# Substitutions in a minibinder against a transcriptional regulator

The binder covered one face of a helix in the target, a transcriptional regulator, along with a neighbouring hydrophobic patch and the end of the target chain. All structures and binding effects described here were computed, not observed.

Target sequence: MKTYYPSLNCYPSSYPELSGKLLALLAKAPTEWFKPVVINPHFLDYGSVRTRNELKNLLAHGFIRHRAGKGYQLAIAPEEAVRLFAYRDSQTKARVIAQILHNGSTYARQFGGDTSQFLRAVRSLEEQGIIESSCLPVPTVPHIKRRVYTFTQRAKKQ

Starting binder, 65 residues: MSEEERELAELEERFWPMLFSILREMKAAGASEERVAAVAAFLIDVMEHDRELMREMVERYEAER

Structure prediction before any mutation:
């Protein structure tokens, strides 16, 4: 995928799903300024600290702008924000589940495709209690570890 | 958590067992990873975007097992 904002696909965020939801929210009214009091209720499950930190990350990378007393506003074209974050989580989640069903596990390189999309999907599945992860040695380079995802015991019983 | 959010979370918790039952049955019958992913995508899409269909499907599944 080509992007006008190269840092987004390599965006170093612990919460890439939150980044996408923030951009989607602001893209609904791209000319409006959103104060934290308007933003935070949409993201209670992440909390205000995480939401603020992701807003700062988006600001630092030029996706949004900030004005004291007014809040945050989308800084890229709304159709570009939608395009950049319109990857369907359901399709990526489905592929993760199917890979684990067939192979017992998956990891980012084995999954293929866009790494940020993968990370968003597995983060979501982890939060839902469906998968879990461990850092395991890479078989061909055992001093290097990779994060490997498997079903939780709850999901295995289903 | 609002009442609506609680109801949705409870419904999703009931939907996951049905989802895994379907996918495991397909895999046991020899379905490819690609085919399993396609059905999983449909089921996850229902869970995320169509609460009425999600409820109907899970209630039918629970009544039949």
């Amino acid at each position: 995928m080509k992007t006008y904002y190269p840092s987004l696909n390599c965006y170093p965020s612990s919460y890439p799903e939150l980044s996408g939801k923030l951009l989607a929210l602001l893209a609904k009214a791209p000319t409006e300024w959103f104060k934290p009091v308007v933003i935070n209720p949409h993201f209670l499950d992440y909390g205000s600290v995480r939401t603020r930190n992701e807003l700062k990350n988006l600001l630092a990378h030029g996706f949004i702008r900030h004005r004291a007393g007014k809040g945050y506003q989308l800084a890229i074209a709304p159709e570009e924000a939608v395009r950049l974050f319109a990857y369907r989580d359901s399709q990526t989640k489905a592929r993760v589940i199917a890979q684990i069903l067939h192979n017992g596990s998956t990891y980012a390189r084995q999954f293929g495709g866009d790494t940020s999309q993968f990370l968003r999907a597995v983060r979501s599945l982890e939060e839902q209690g469906i998968i879990e992860s461990s850092c395991l040695p890479v078989p061909t380079v055992p001093h290097i570890k990779r994060r490997v995802y498997t079903f939780t015991q709850r999901a295995k019983k289903q | 958590m609002s009442e609506e959010e609680r109801e949705l979370a409870e419904l999703e918790e009931r939907f996951w067992p049905m989802l895994f039952s379907i996918l495991r049955e397909m895999k046991a019958a020899g379905a490819s990873e690609e085919r399993v992913a396609a059905v999983a995508a449909f089921l996850i899409d229902v869970m995320e975007h169509d609460r009425e269909l999600m409820r109907e499907m899970v209630e039918r599944y629970e009544a039949e097992r």

The binder's first helix laid W16, F20 and L23 against a patch formed by target I97, L101, I130 and F151, while binder R24 reached the target's tail. Its second helix ran along the target from Y87 to H102. Each mutant was built on the baseline, the best design so far, and compared with it.

1. Binding was evaluated for E13D, in the first helix, which was predicted neither to help nor to hurt. The glutamate had only grazed target R154, whereas the shorter aspartate formed a salt bridge with it. An exposed ion pair competes with water, which may explain why it added nothing.

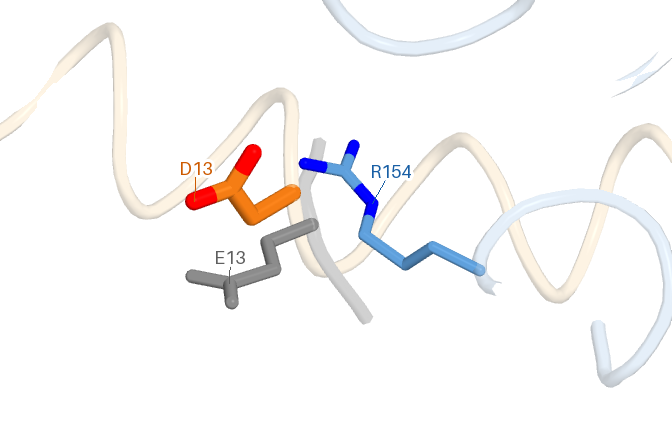
E13D beside target R154, with the old side chain in gray, the new one in orange and target residues in blue. Each close-up shows one of several predicted models, with close polar atoms joined by dashes; the text goes by what most predictions agree on, which may be fewer bonds.

2. Edited by R24H, the binder was expected to bind less strongly. The arginine had hydrogen-bonded to the backbone of target A155, K156 and Q158, but histidine merely brushed target L101 and Q158. Losing those bonds with so little in exchange probably caused the drop.

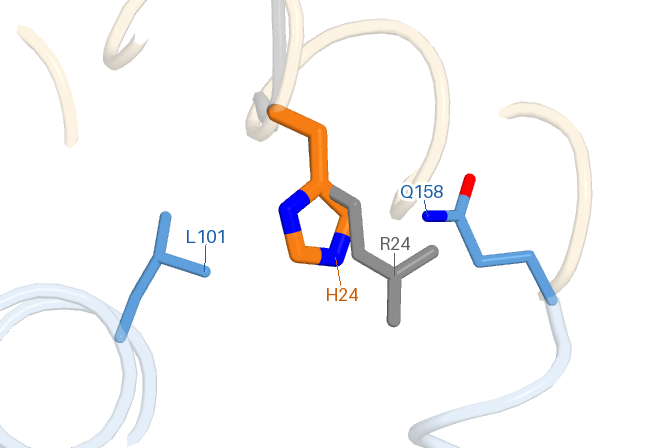
R24H with target L101 and Q158.

3. With P17R and L23V, both in the first helix, the binder was expected to bind about as tightly. Proline's packing against target Q158 gave way to a backbone hydrogen bond, and binder E13 also bonded to Q158. Valine still met target L101. The pair's separate effects could not be read from this mutant.

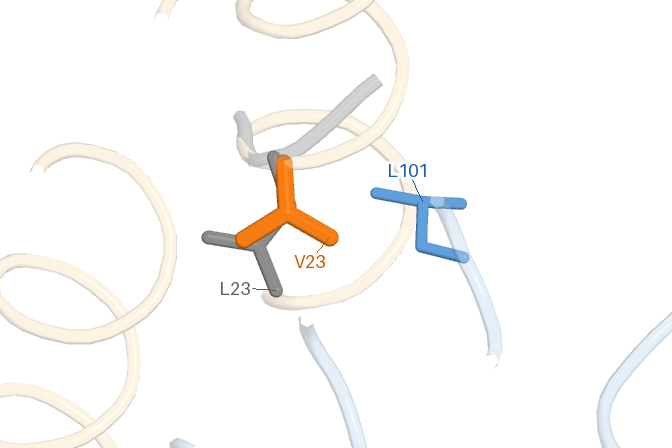
L23V with target L101.

4. Introduced into the baseline, E56R produced no net change in predicted binding. This third-helix position had no lasting contact with the target as either residue, so the charge reversal presumably went unfelt.

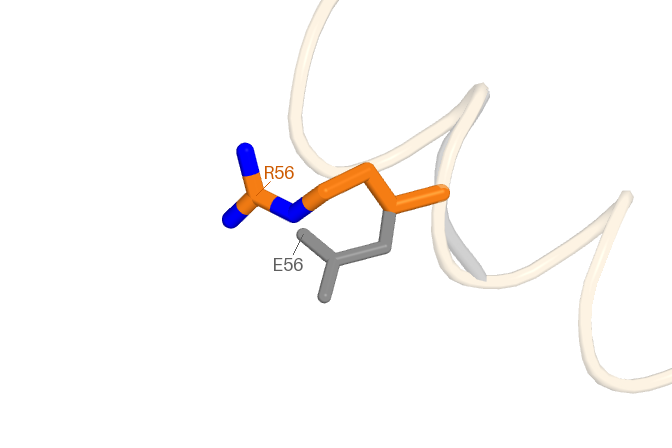
E56R, with no target residue near enough to draw.

5. The model assessed E33K, at the start of the second helix, and found that it hurt binding. Lysine lay against target A98, Q99 and H102 just as glutamate had, so the contacts did not explain the loss. Added positive charge may have suited this rather basic target helix poorly.

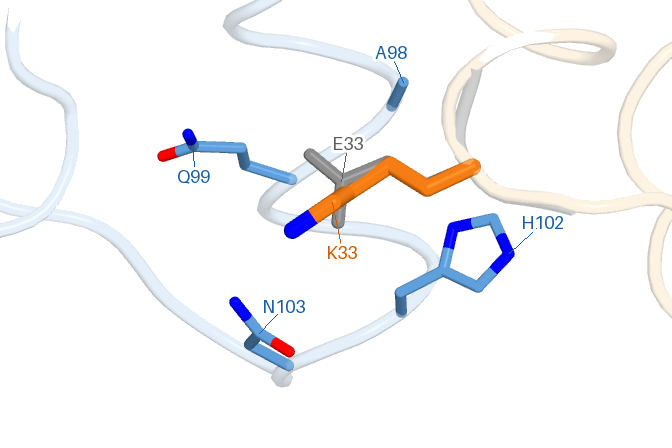
E33K with target A98, Q99, H102 and N103.

6. Given R24S, the binder was predicted to bind less strongly. Serine was too short to reach the backbone of the target's tail and scarcely met target L101. Binder F20 also lost target Q158, and a new contact between binder H49 and target A86 apparently did not compensate.

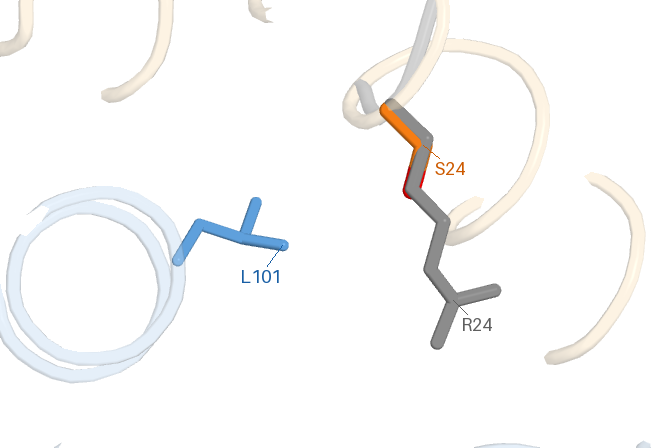
R24S with target L101.

7. With P17V and L23F, the binder was expected to bind far less tightly. The original residues had rested on target Q158 and L101, respectively, but the mutant could not be placed reliably. Phenylalanine may have crowded the patch, or valine disturbed the helix; neither could be singled out.

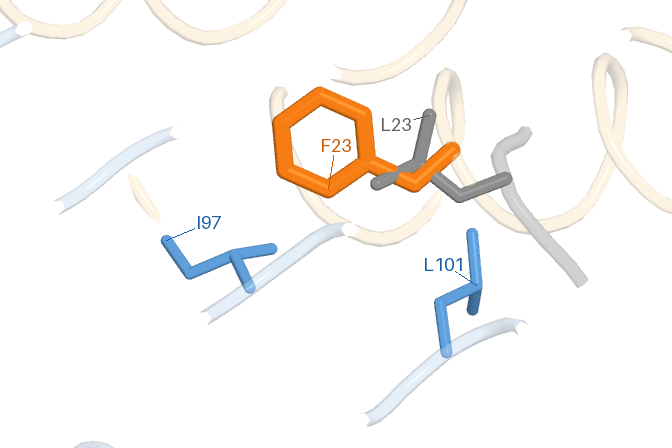
L23F with target I97 and L101.

8. Introduced alone, P17R produced a gain in predicted binding. Arginine kept proline's packing against target Q158 and added a backbone hydrogen bond, while binder E13 gained its own bond to Q158. A firmer hold on the tail was the likely benefit, and the comparison suggested that L23V had cancelled it in mutant 3. P17R was carried into the new baseline.

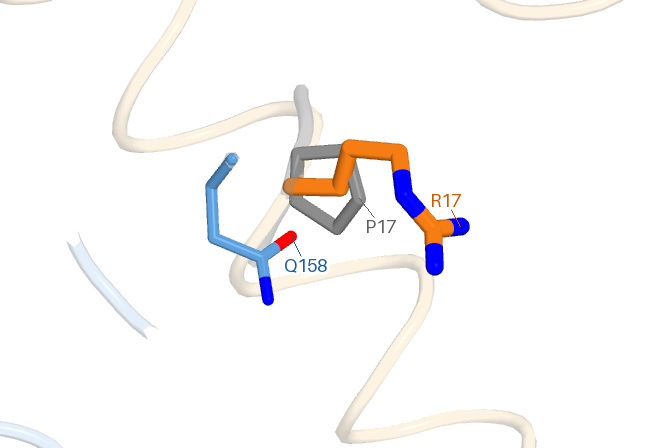
P17R with target Q158.

9. Binding was computed for K27E, late in the first helix, which hurt it. The lysine had lain across target L101 and H102. Glutamate hydrogen-bonded to H102 but gave up that packing, and binder V36 lost H102 too. Lysine's long hydrocarbon stem was probably worth more than the new bond.

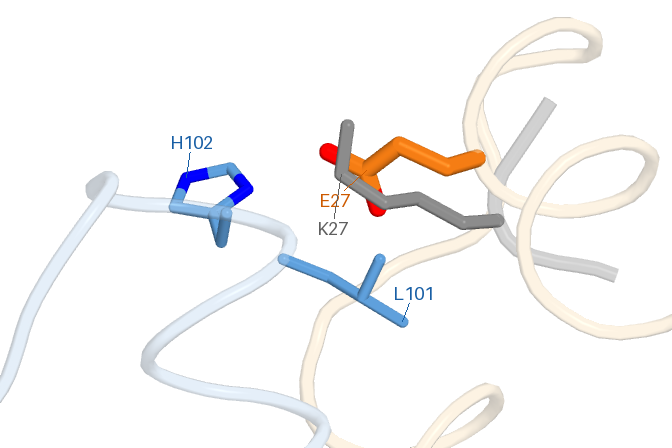
K27E with target L101 and H102.

10. Edited by E34F and I44T in the second helix, the binder was predicted to bind far less strongly. No trustworthy pose emerged. Binder E34 had hardly reached target P12, whereas I44 had sat against target S90, K93 and A94. That made the smaller, polar threonine the likelier cause, though it was not tested alone.

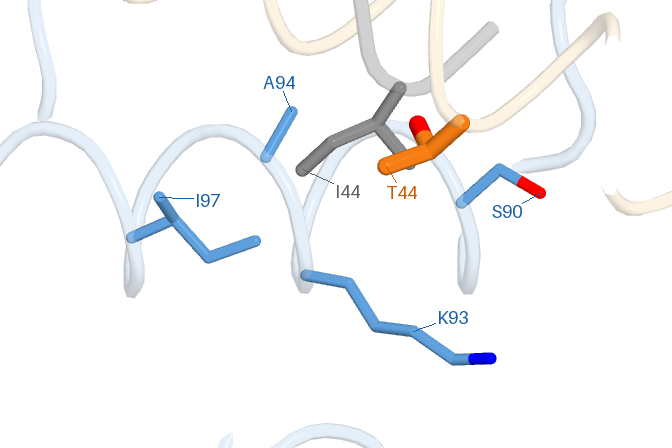
I44T with target S90, K93, A94 and I97.

11. With H49R, at the end of the second helix, the binder was expected to bind about as tightly. Histidine had made no consistent contact, and arginine only skimmed target R83, A86 and Y87, seemingly too lightly to matter.

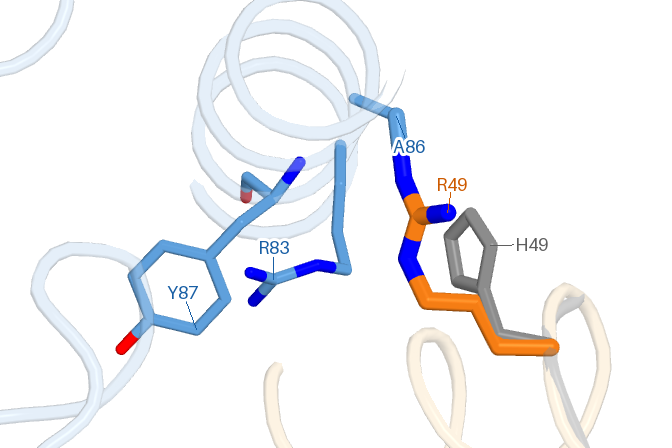
H49R with target R83, A86 and Y87.

12. Introduced into the baseline, D45N left predicted binding essentially unchanged. Both side chains rested on target Y87 from the second helix. They are nearly the same size, so the negative charge appeared to matter little here.

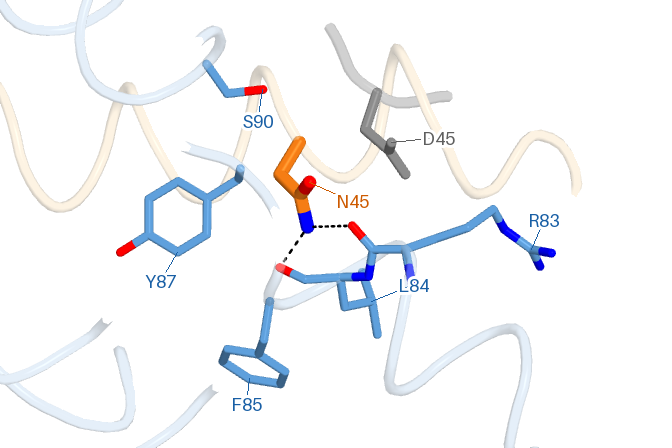
D45N with target R83, L84, F85, Y87 and S90.

13. Binding was evaluated for D45F with E56R, which together were predicted to help. Where aspartate had met only target Y87, phenylalanine spread over R83, Y87 and S90. Binder F42 gained packing on target Y5, and binder E48 a hydrogen bond to S90. Binder R56 stayed clear of the target and had been neutral alone, so the ring's broader coverage probably supplied the gain. Both substitutions joined the baseline.

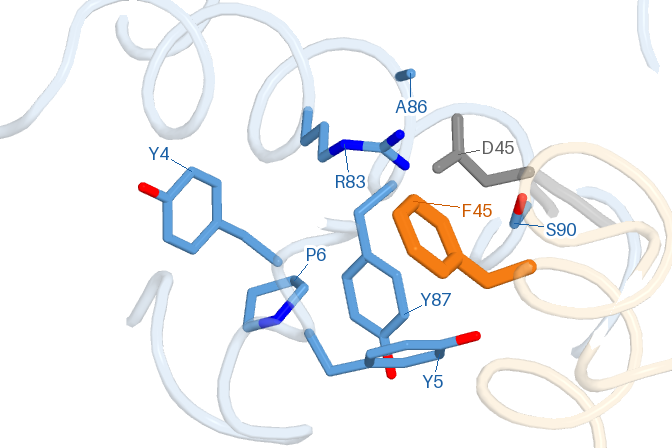
D45F with nearby target residues including Y5, R83, Y87 and S90.

14. Given E13D and F20M, the binder was expected to bind less strongly. Aspartate kept the salt bridge to target R154 but lost the bond to Q158. Phenylalanine had spanned target I130, F151, A155 and Q158, of which methionine retained only F151. Binder W16 picked up target Q128, and R17 traded its bond to Q158 for packing. E13D's earlier neutrality pointed toward F20M as the cause.

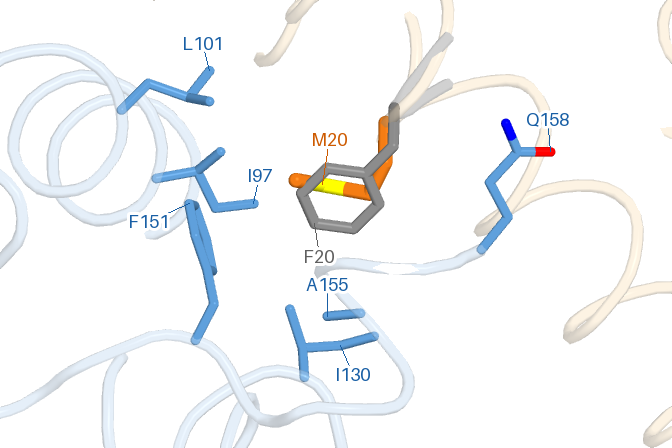
F20M with target I97, L101, I130, F151, A155 and Q158.

15. With F20M alone, the binder was predicted to bind less tightly. Methionine again reached only target F151, and binder E13 and R17 both lost their hydrogen bonds to Q158, though R17 packed against it. This substitution was thus enough for a loss, probably because the broad, rigid ring had both filled the patch and steadied the tail.

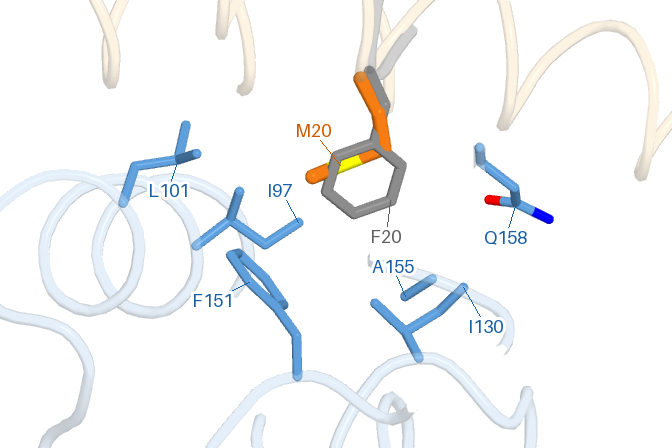
F20M as a single substitution, with target I97, L101, I130, F151, A155 and Q158.

16. Introduced into the baseline, W16H and D50M produced a large loss in predicted binding. The model gave no dependable placement. Tryptophan had covered target I97 and I130, while binder D50, in a loop, had no regular contact. A smaller, more polar ring on that hydrophobic surface was the more plausible cause, but the substitutions were not separated.

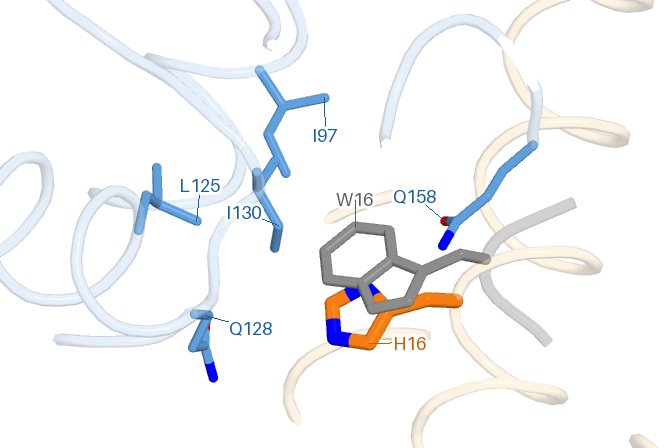
W16H with target I97, L125, Q128, I130 and Q158.

17. The model assessed E48K, late in the second helix, and found that it hurt binding. Glutamate had hydrogen-bonded to target S90 and formed a salt bridge with K93. Lysine paired with target D89 instead but sat close to the like charge of K93. That repulsion and the lost bonds probably outweighed both the new bridge and a new backbone hydrogen bond between binder F45 and S90.

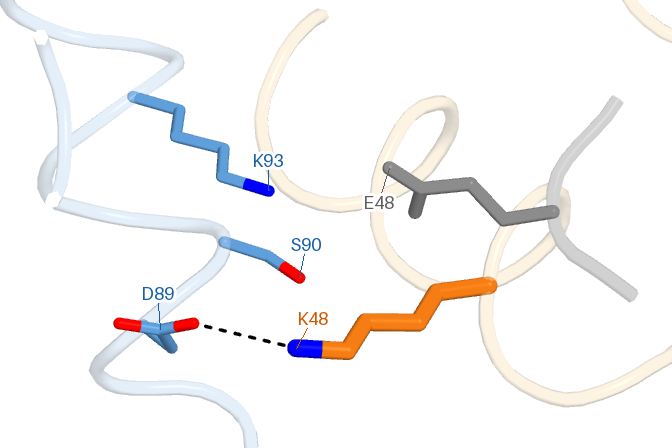
E48K with target D89, S90 and K93.

18. Edited by L23A and R24Y, the binder was expected to bind about as strongly. Alanine nearly lost target L101, while tyrosine packed on it and gave up arginine's bonds to the tail. Binder R17 gained packing on target Q158, and E13 lost its bond there. Tyrosine may have covered the surface that leucine vacated, offering compensation that histidine and serine had not, though neither substitution was tested alone.

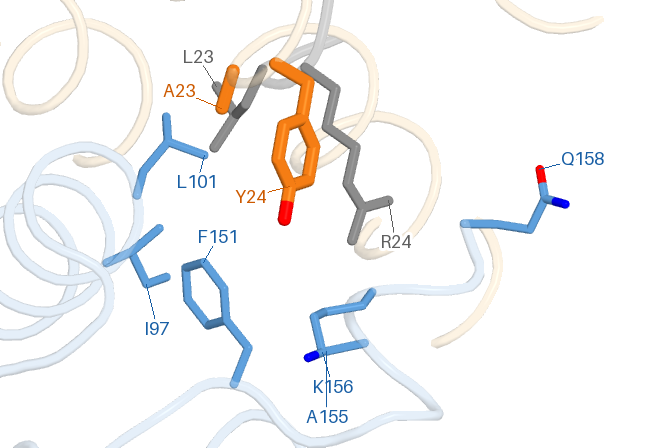
R24Y and L23A with target I97, L101, F151, A155, K156 and Q158.

The best design was mutant 13, carrying P17R, D45F and E56R. It was predicted to bind better than the start, with a confidently modelled interface.

Final binder: MSEEERELAELEERFWRMLFSILREMKAAGASEERVAAVAAFLIFVMEHDRELMRRMVERYEAER

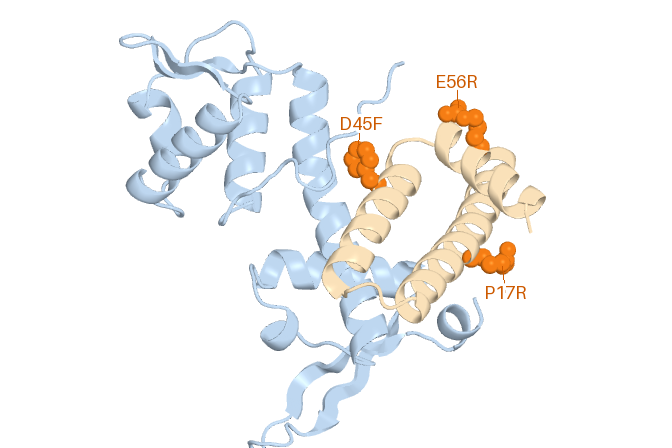
The final complex, with the target in pale blue, the binder in pale orange and side chains that differ from the start as orange spheres.

The predictions favored large hydrophobic side chains on the target's I97, L101, I130 and F151 patch: phenylalanine at binder position 20, probably tryptophan at 16, and leucine at 23. For the target's tail, they favored arginine at binder 17 and 24, with E13 reaching target R154 and Q158. Tyrosine at 24 was tolerated alongside alanine at 23.

Along the target helix, they favored binder K27 and E33 near H102, probably a hydrophobic I44 against A94, an aromatic ring at 45 over Y87, and an acid at 48 facing K93. Binder positions 49 and 56 appeared indifferent to the substitutions tried. The changes to avoid were charge reversals at 27, 33 and 48, histidine or serine at 24, methionine at 20 and, less certainly, smaller polar residues at 16 and 44.